Student: How does an antibody grip a surface where lysines sit among acidic residues, so that a charge suited to one may repel its neighbour? That is the problem at this site on sex-regulated protein janus-B (janB) from Drosophila pseudoobscura pseudoobscura.

The target is: MKILNCFSLIGQCAKPILRTYTSPAADLLKLPRVDIKEGKLRYLLLSVYIHGETKHARTVVRGWNTDSHDDIYYKNVRAMEKLGLCTKCLGGGKMDNDESARKIKIHGSCKTFGAANHHKTKEILLSSSKYKNFNITVKK

The starting Fv is: VH: EVQLVESGGGLVKPGGSLRLSCAASGFTFDDYYMSWVRQTPEKRLEWVATISSGGSYTYFPDSVQGRFTISRDNAKNSLYLQMNSLRAEDTAVYYCTRDEYGDYEGFDYWGQGTTVTVSS VL: DIVMTQTPLSLSVTPGQPASISCKSSQSLLDSDGKTYLNWYLQKPGQSPQLLIYEVSNRFSGVPDRFSGSGSGTDFTLKISRVEAEDVGVYYCMQGTHFPYTFGGGTKVEIK

Here is the predicted structure of the unmutated complex.
Amino acid sequence: MKILNCFSLIGQCAKPILRTYTSPAADLLKLPRVDIKEGKLRYLLLSVYIHGETKHARTVVRGWNTDSHDDIYYKNVRAMEKLGLCTKCLGGGKMDNDESARKIKIHGSCKTFGAANHHKTKEILLSSSKYKNFNITVKK
Amino acid sequence: EVQLVESGGGLVKPGGSLRLSCAASGFTFDDYYMSWVRQTPEKRLEWVATISSGGSYTYFPDSVQGRFTISRDNAKNSLYLQMNSLRAEDTAVYYCTRDEYGDYEGFDYWGQGTTVTVSS
Amino acid sequence: DIVMTQTPLSLSVTPGQPASISCKSSQSLLDSDGKTYLNWYLQKPGQSPQLLIYEVSNRFSGVPDRFSGSGSGTDFTLKISRVEAEDVGVYYCMQGTHFPYTFGGGTKVEIK
């Protein structure tokens, strides 16, 4: 914990004396923008932010080879809550990630959360070093 | 027009190996997942293998996992099934199929089939 | 694995009369994307299977409008409004929602 922030002065609030291992703001900045598996995937577009503070939200792509979009959501919500972060789902879909061909197809929707903005998902993928040179298509 | 033509079937003894081929035409081959489906003498249909459009990701049911390998050559528009450690229960007509990801989640075009017979 | 159960096992139909085939799955086929990947195939005598219906009720290209599909969850039906001689063969349902993909046991349709 930084001593400068903790020498709470005056008629003051009870501030945490020791921070845990990291802060929510630091953990938010360390989140990968893209975390997707290979093959036929379900994916979610998630907004992650510090509880009660949405103006510094970080939009991330999460894709997993599972039978349900809800599994992806649950896993990510639990992981973010351990870091002191809130998660809002911005929708979902499906993705065919063929890394050897450097091709990704994005389509579909999520029943619970609706269709993600697949063009935003493509933009985020292309901003990453791993996927910036992939042929990424959105199916109507 | 989509065409899928299988070849390489035949008679083989238990424990043997066989390699099936499928020649594809009439569509952009490397845009599609491809699958093998077999039909037993009892006329049951069984999914056997699927390969991703670029070839890097494969799926198998437990019944053939570790014995069968699926591959493709996108430059030749060709799909392959390598079958090792063959058993009598692998006797079937083997169909090459096109797998339309996202719309059908299943097999929209089928070849004519090639027959594999595993017996002593 | 999802078990797909078809009834009846066979059916003998007078030409021009309707036919109905049931397919029941051991689990819901509703995907988390909101779609239900239940397909119907016809294998005519001496031929390979051909796709008739995809996603419960959509006719594949070239399939006559006398074929219709319906259902949800675990219960599905294929109907032929007026059976013709060319409709003879074995009908299979298939689910694509869950790996491994699985087929029903088939329903043989004959003309009497």

Tutor: Every structure and binding effect here is predicted by computation, not measured. Numbering runs sequentially along each chain, without an antibody scheme. Each round is compared with the parent, the best design so far.

Student: Tell me whether VH D30S, Y33S and T50Y leave binding better or worse.

Tutor: Neither; predicted binding is equally poor. The start has no reliable placement on janB, nor does this variant, so there are no contacts to compare. The start remains the parent.

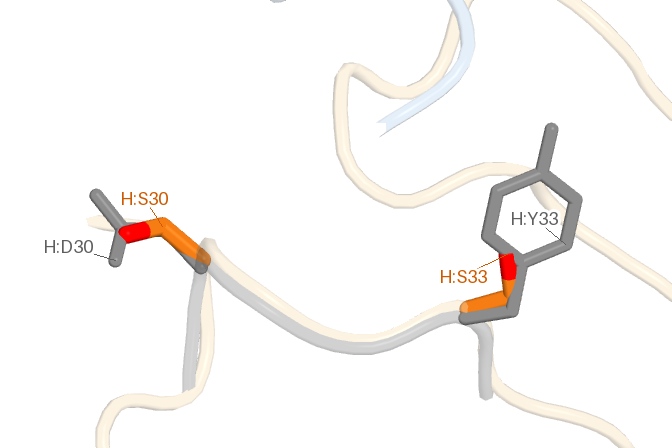
VH Y33S and D30S, with the old binder overlaid on the new pose, show old side chains in gray and new in orange, with no target residue (blue elsewhere) near enough to draw. Here and below, any dashes link polar atoms that lie close in one sampled model; a bond that most other predictions lack is treated as absent in the text.

Student: Is the variant with VH T50Y, S53Y and Y104L plus VL Y101W a stronger binder?

Tutor: No, it is predicted to be just as poor. Redistributing aromatic rings across these loops still yields no convincing pose, and nothing is kept.

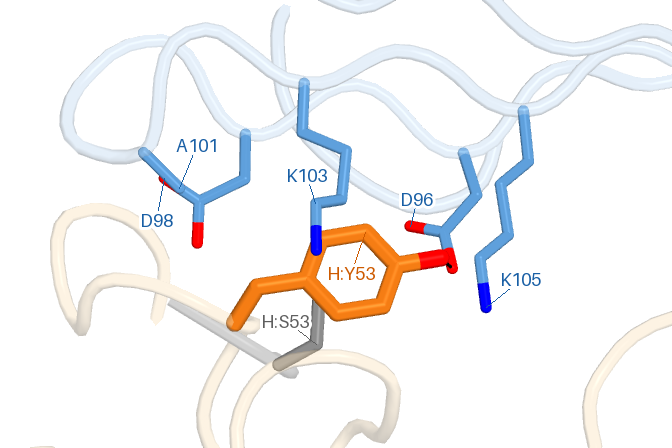
VH S53Y is shown with target D96, D98, A101, K103 and K105.

Student: Do VH D30S, T50Y, S53Y and Y101W with VL F99Y make a weaker binder?

Tutor: No, a stronger one in the prediction, and all five carry forward. A defined pose appears. In CDR-H2, VH Y53 lies against target D96, D98, K103 and K105, hydrogen bonding to both aspartates. In CDR-H3, VH W101 rests on target K105 and H107. The VH S30 backbone bonds to target K103, while VH Y50 and VL Y99 graze target K40. Rings plausibly suit the lysines' hydrocarbon stems, but no single change can take the credit.

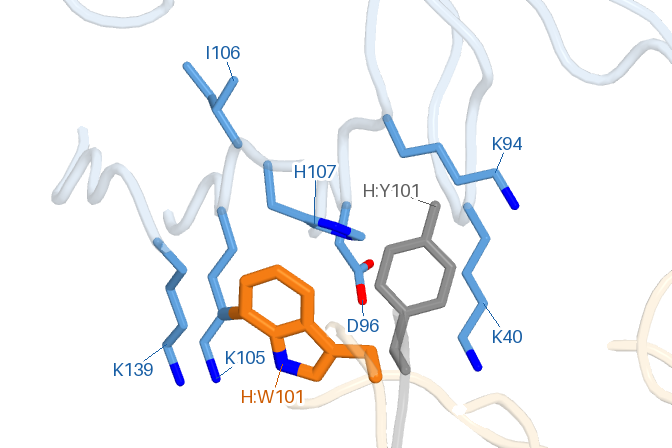
VH Y101W is shown with target residues including K40, K105 and H107.

Student: Do VH G54W and VL S32N leave binding better or worse?

Tutor: Worse, by prediction, and the pose becomes uncertain. In the parent, which stays, the VH G54 backbone bonds to target D98 and S100, while VL S32 in CDR-L1 bonds to target R42, H69 and K111. Larger side chains may crowd either close approach.

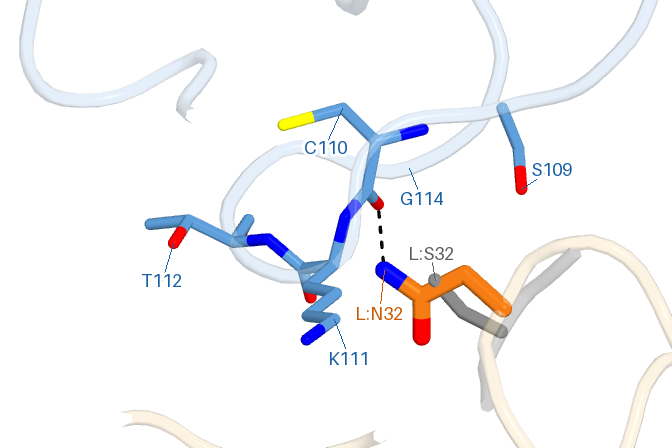
VL S32N is shown near target S109, C110 and K111, with the old binder overlaid on the new pose.

Student: Is the variant with VH Y33S and Y104W plus VL Y99W stronger?

Tutor: Yes, it is predicted to be stronger and becomes the parent. VL W99 in CDR-L3 settles against target K40, which tyrosine only brushed, perhaps because its ring is broader. VH Y33S gives up packing on target K40 and D96 and a bond to the latter, while VH 104 has no lasting contact before or after. VH Y53 now bonds to the backbone of target D96 and K103.

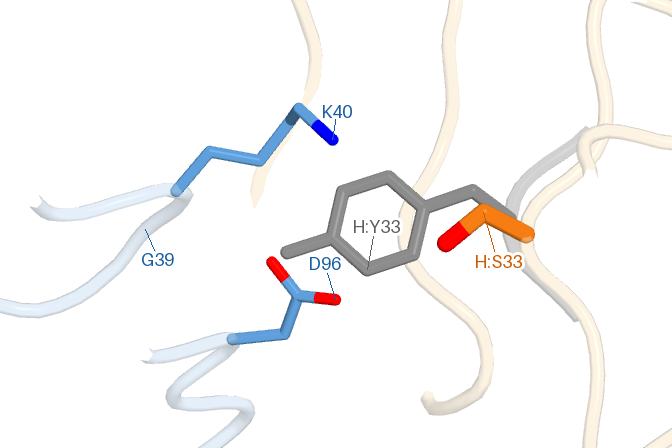
VH Y33S is shown with target G39, K40 and D96.

Student: Do VH T97A and G106A with VL Y101W weaken binding?

Tutor: No, predicted binding is about unchanged, so the parent stays. Neither VH position engages janB, and either ring at VL 101 only skims target K40. Elsewhere, VH W101 gains contact with target D96 while VH Y59 loses target K40.

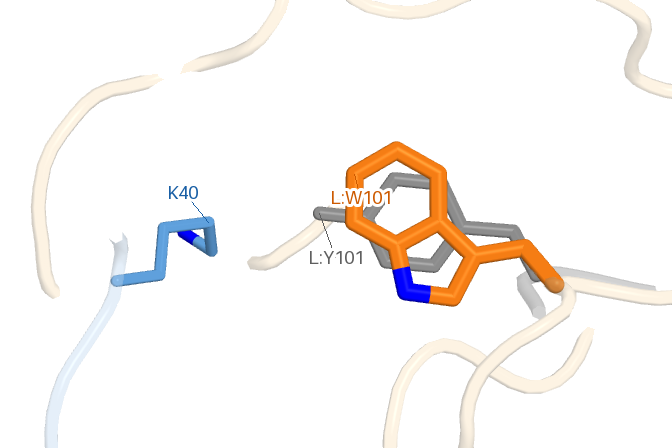
VL Y101W is shown beside target K40.

Student: Tell me whether VH E105Y with VL W99F and Y101W binds better or worse.

Tutor: Far worse, as modelled. VH E105 in CDR-H3 forms a salt bridge with target K40 that neutral tyrosine cannot replace, and the smaller VL F99 loses its hold on the same lysine. Either loss may contribute, and the changes are dropped.

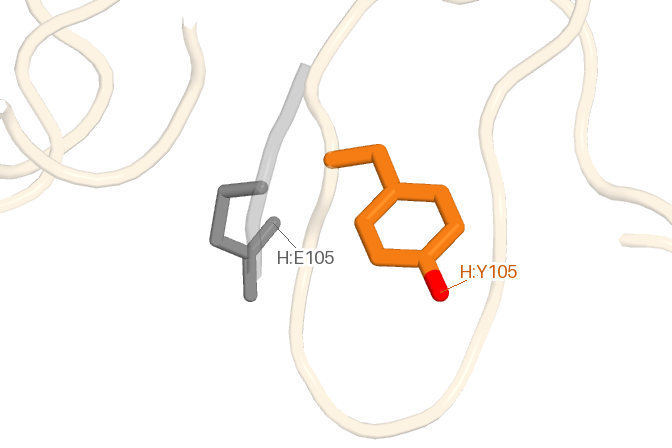
VH E105Y is shown with the old binder overlaid on the new pose and no target residue near enough to draw.

Student: Is VL Y101W alone stronger than the parent?

Tutor: No, about equivalent in the prediction, and it is not kept. Both rings make only glancing contact with target K40. Yet the VH E105 salt bridge and VL W99 packing disappear here too, so those losses alone cannot explain the previous round.

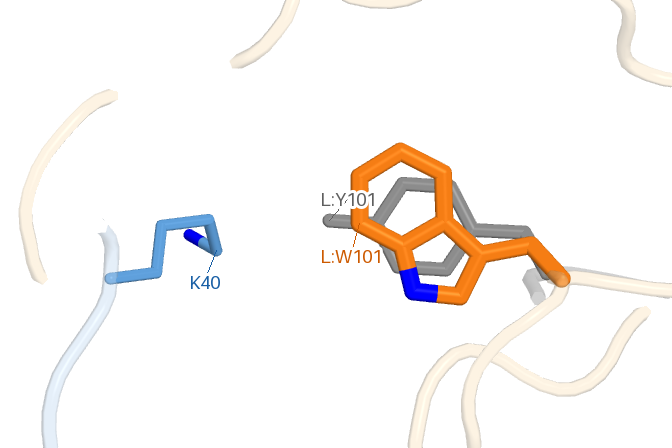
VL Y101W is shown with target K40.

Student: Do VH G54S and W101S make a weaker binder?

Tutor: Yes, far weaker by prediction, with no dependable pose, so the parent stands. VH W101 lies against target K105 and K139, a surface serine is probably too small to cover. However, VH G54, whose backbone bonds to target D98, changes too, so the blame cannot be assigned.

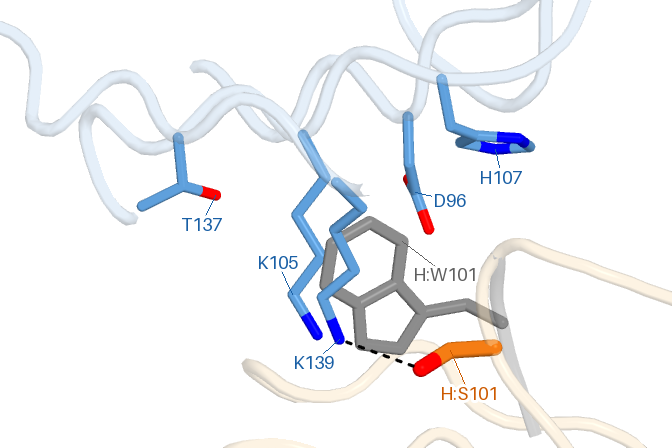
VH W101S is shown with target D96, K105, H107, T137 and K139.

Student: Does VL W99Y leave binding better or worse?

Tutor: Far worse, as computed, and tryptophan stays. Its packing against target K40 gives way to an unsettled pose. This lone change suggests that the larger ring matters in this parent, although tyrosine allows a pose in round three's design.

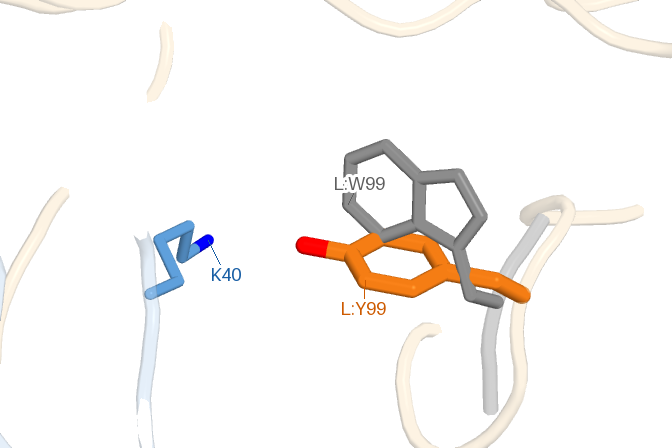
VL W99Y is shown beside target K40.

Student: Is the VL G96S variant a stronger binder?

Tutor: Yes, slightly stronger in the prediction, and it carries forward. Neither residue at this CDR-L3 position holds a target contact, so the effect is presumably indirect. VH Y57 gains a bond to target D96, and VH W101 reaches target K94 and M95. Meanwhile, VH S56 loses a backbone bond to target D98, and VL W99 slips off target K40.

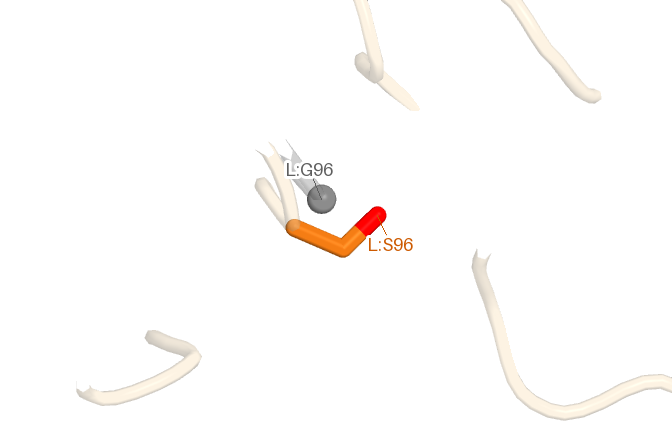
VL G96S is shown with no target residue near enough to draw.

Student: Does VH D31Q weaken binding?

Tutor: Yes, predicted binding is far weaker, so aspartate stays. VH D31 in CDR-H1 makes a salt bridge with target K103 and a backbone bond to target K105, whereas glutamine leaves no trustworthy pose. Glutamine is longer and neutral, which suggests that this spot favors a short, negative side chain.

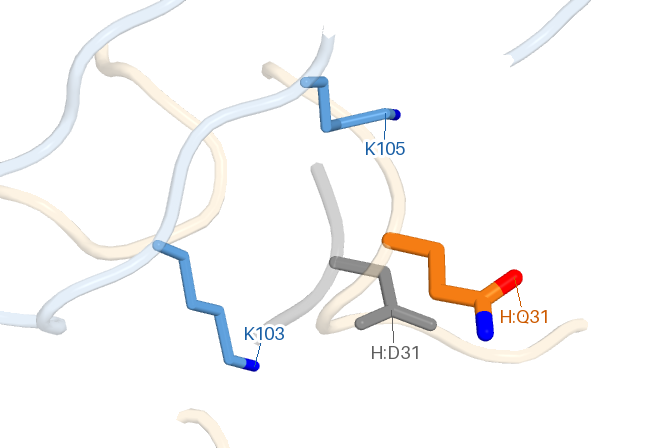
VH D31Q is shown with target K103 and K105.

Student: Tell me whether VH W104Y with VL S96G and W99F binds better or worse.

Tutor: Far worse, as modelled, with no clear placement, and none is kept. These positions have no steady hold on janB in the parent, so direct contacts do not explain the drop.

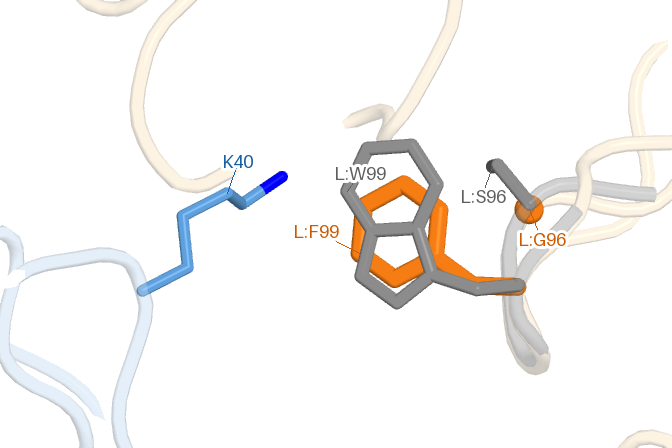
VL W99F and S96G are shown with target K40.

Student: Is the variant with VL T97E and H98R stronger?

Tutor: Yes, far stronger by prediction, and both carry forward. In CDR-L3, VL T97 only brushes target R42, but the longer, negative glutamate forms a salt bridge with it. VL 98 has no steady contact either way. VL W99 regains target K40 and VH W101 packs against target K139, while VL S32 loses its bond to target R42. The new charge pair is a likely cause, though the two changes are never separated.

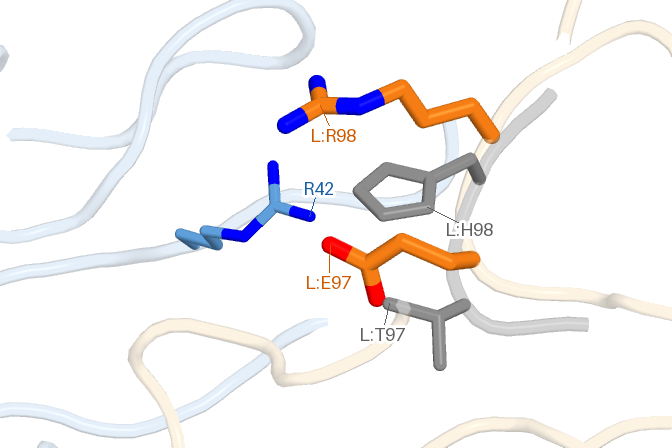
VL T97E and H98R are shown with target R42.

Student: Does VH Y53D make a weaker binder?

Tutor: Yes, far weaker in the prediction, so tyrosine stays. Aspartate gains salt bridges with target K103 and K105 but sits close to the negative target D96 and D98. The ring's packing and bonds to the target backbone vanish, as does the bridge from VH D31 to target K103. Repulsion and lost contacts apparently outweigh the new attraction.

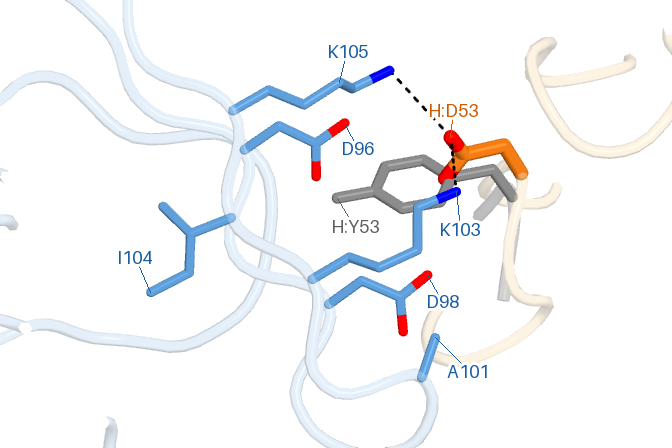
VH Y53D is shown with target residues including D96, D98, K103 and K105.

Student: Do VH S56K and VL W99Q leave binding better or worse?

Tutor: Far worse, as computed, with no reliable pose, and both are dropped. VH S56 in CDR-H2 bonds to target E38, D98 and S100. Lysine may be too long for that niche despite the nearby acids, while VL W99Q removes the ring against target K40. Either could be responsible.

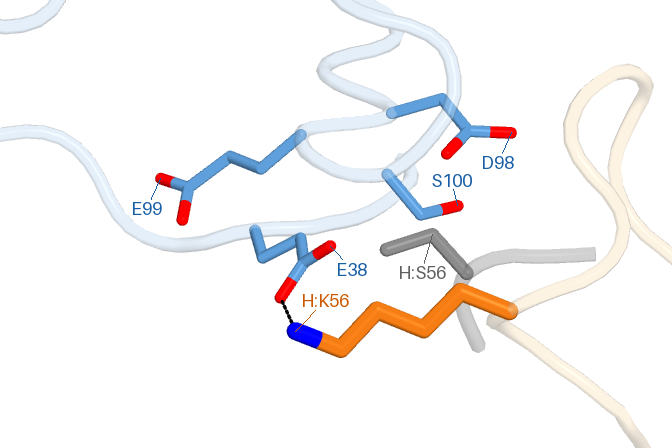
VH S56K is shown with target E38, D98, E99 and S100.

Student: Which design is best overall?

Tutor: The one from round fourteen, with a confidently modelled interface and far better predicted binding than the start. It carries VH D30S, Y33S, T50Y, S53Y, Y101W and Y104W, with VL G96S, T97E, H98R and F99W.

Its sequence is: VH: EVQLVESGGGLVKPGGSLRLSCAASGFTFSDYSMSWVRQTPEKRLEWVAYISYGGSYTYFPDSVQGRFTISRDNAKNSLYLQMNSLRAEDTAVYYCTRDEWGDWEGFDYWGQGTTVTVSS VL: DIVMTQTPLSLSVTPGQPASISCKSSQSLLDSDGKTYLNWYLQKPGQSPQLLIYEVSNRFSGVPDRFSGSGSGTDFTLKISRVEAEDVGVYYCMQSERWPYTFGGGTKVEIK

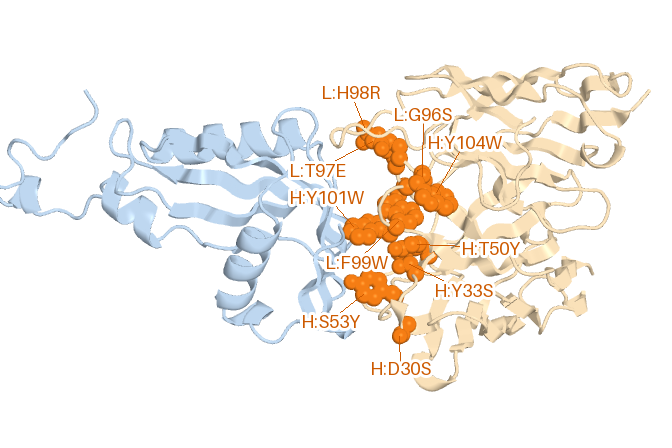
The whole final complex shows the target in pale blue and the binder in pale orange, with side chains that differ from the start as orange spheres.

Student: So what does janB want from a binder?

Tutor: The predictions favor acids facing its basic residues: VH D31 at target K103, VH E105 at target K40, VL E97 at target R42, and VL D31 and D33 at target K94. Where charges mingle or lysine stems lie exposed, they favor aromatic rings: VH Y53 across target D96, D98, K103 and K105, VH W101 among target K94, K105, H107 and K139, and VL W99 on target K40. Of these, VH D31, VH Y53 and VL W99 have the support of single changes.

They also favor small residues where loops approach closely, at VH G54, VH S56 and VL S32, though that evidence comes from combined changes. They argue against neutralizing VH D31, shrinking VL W99, or replacing VH Y53 with an acid that meets janB's aspartates along with its lysines.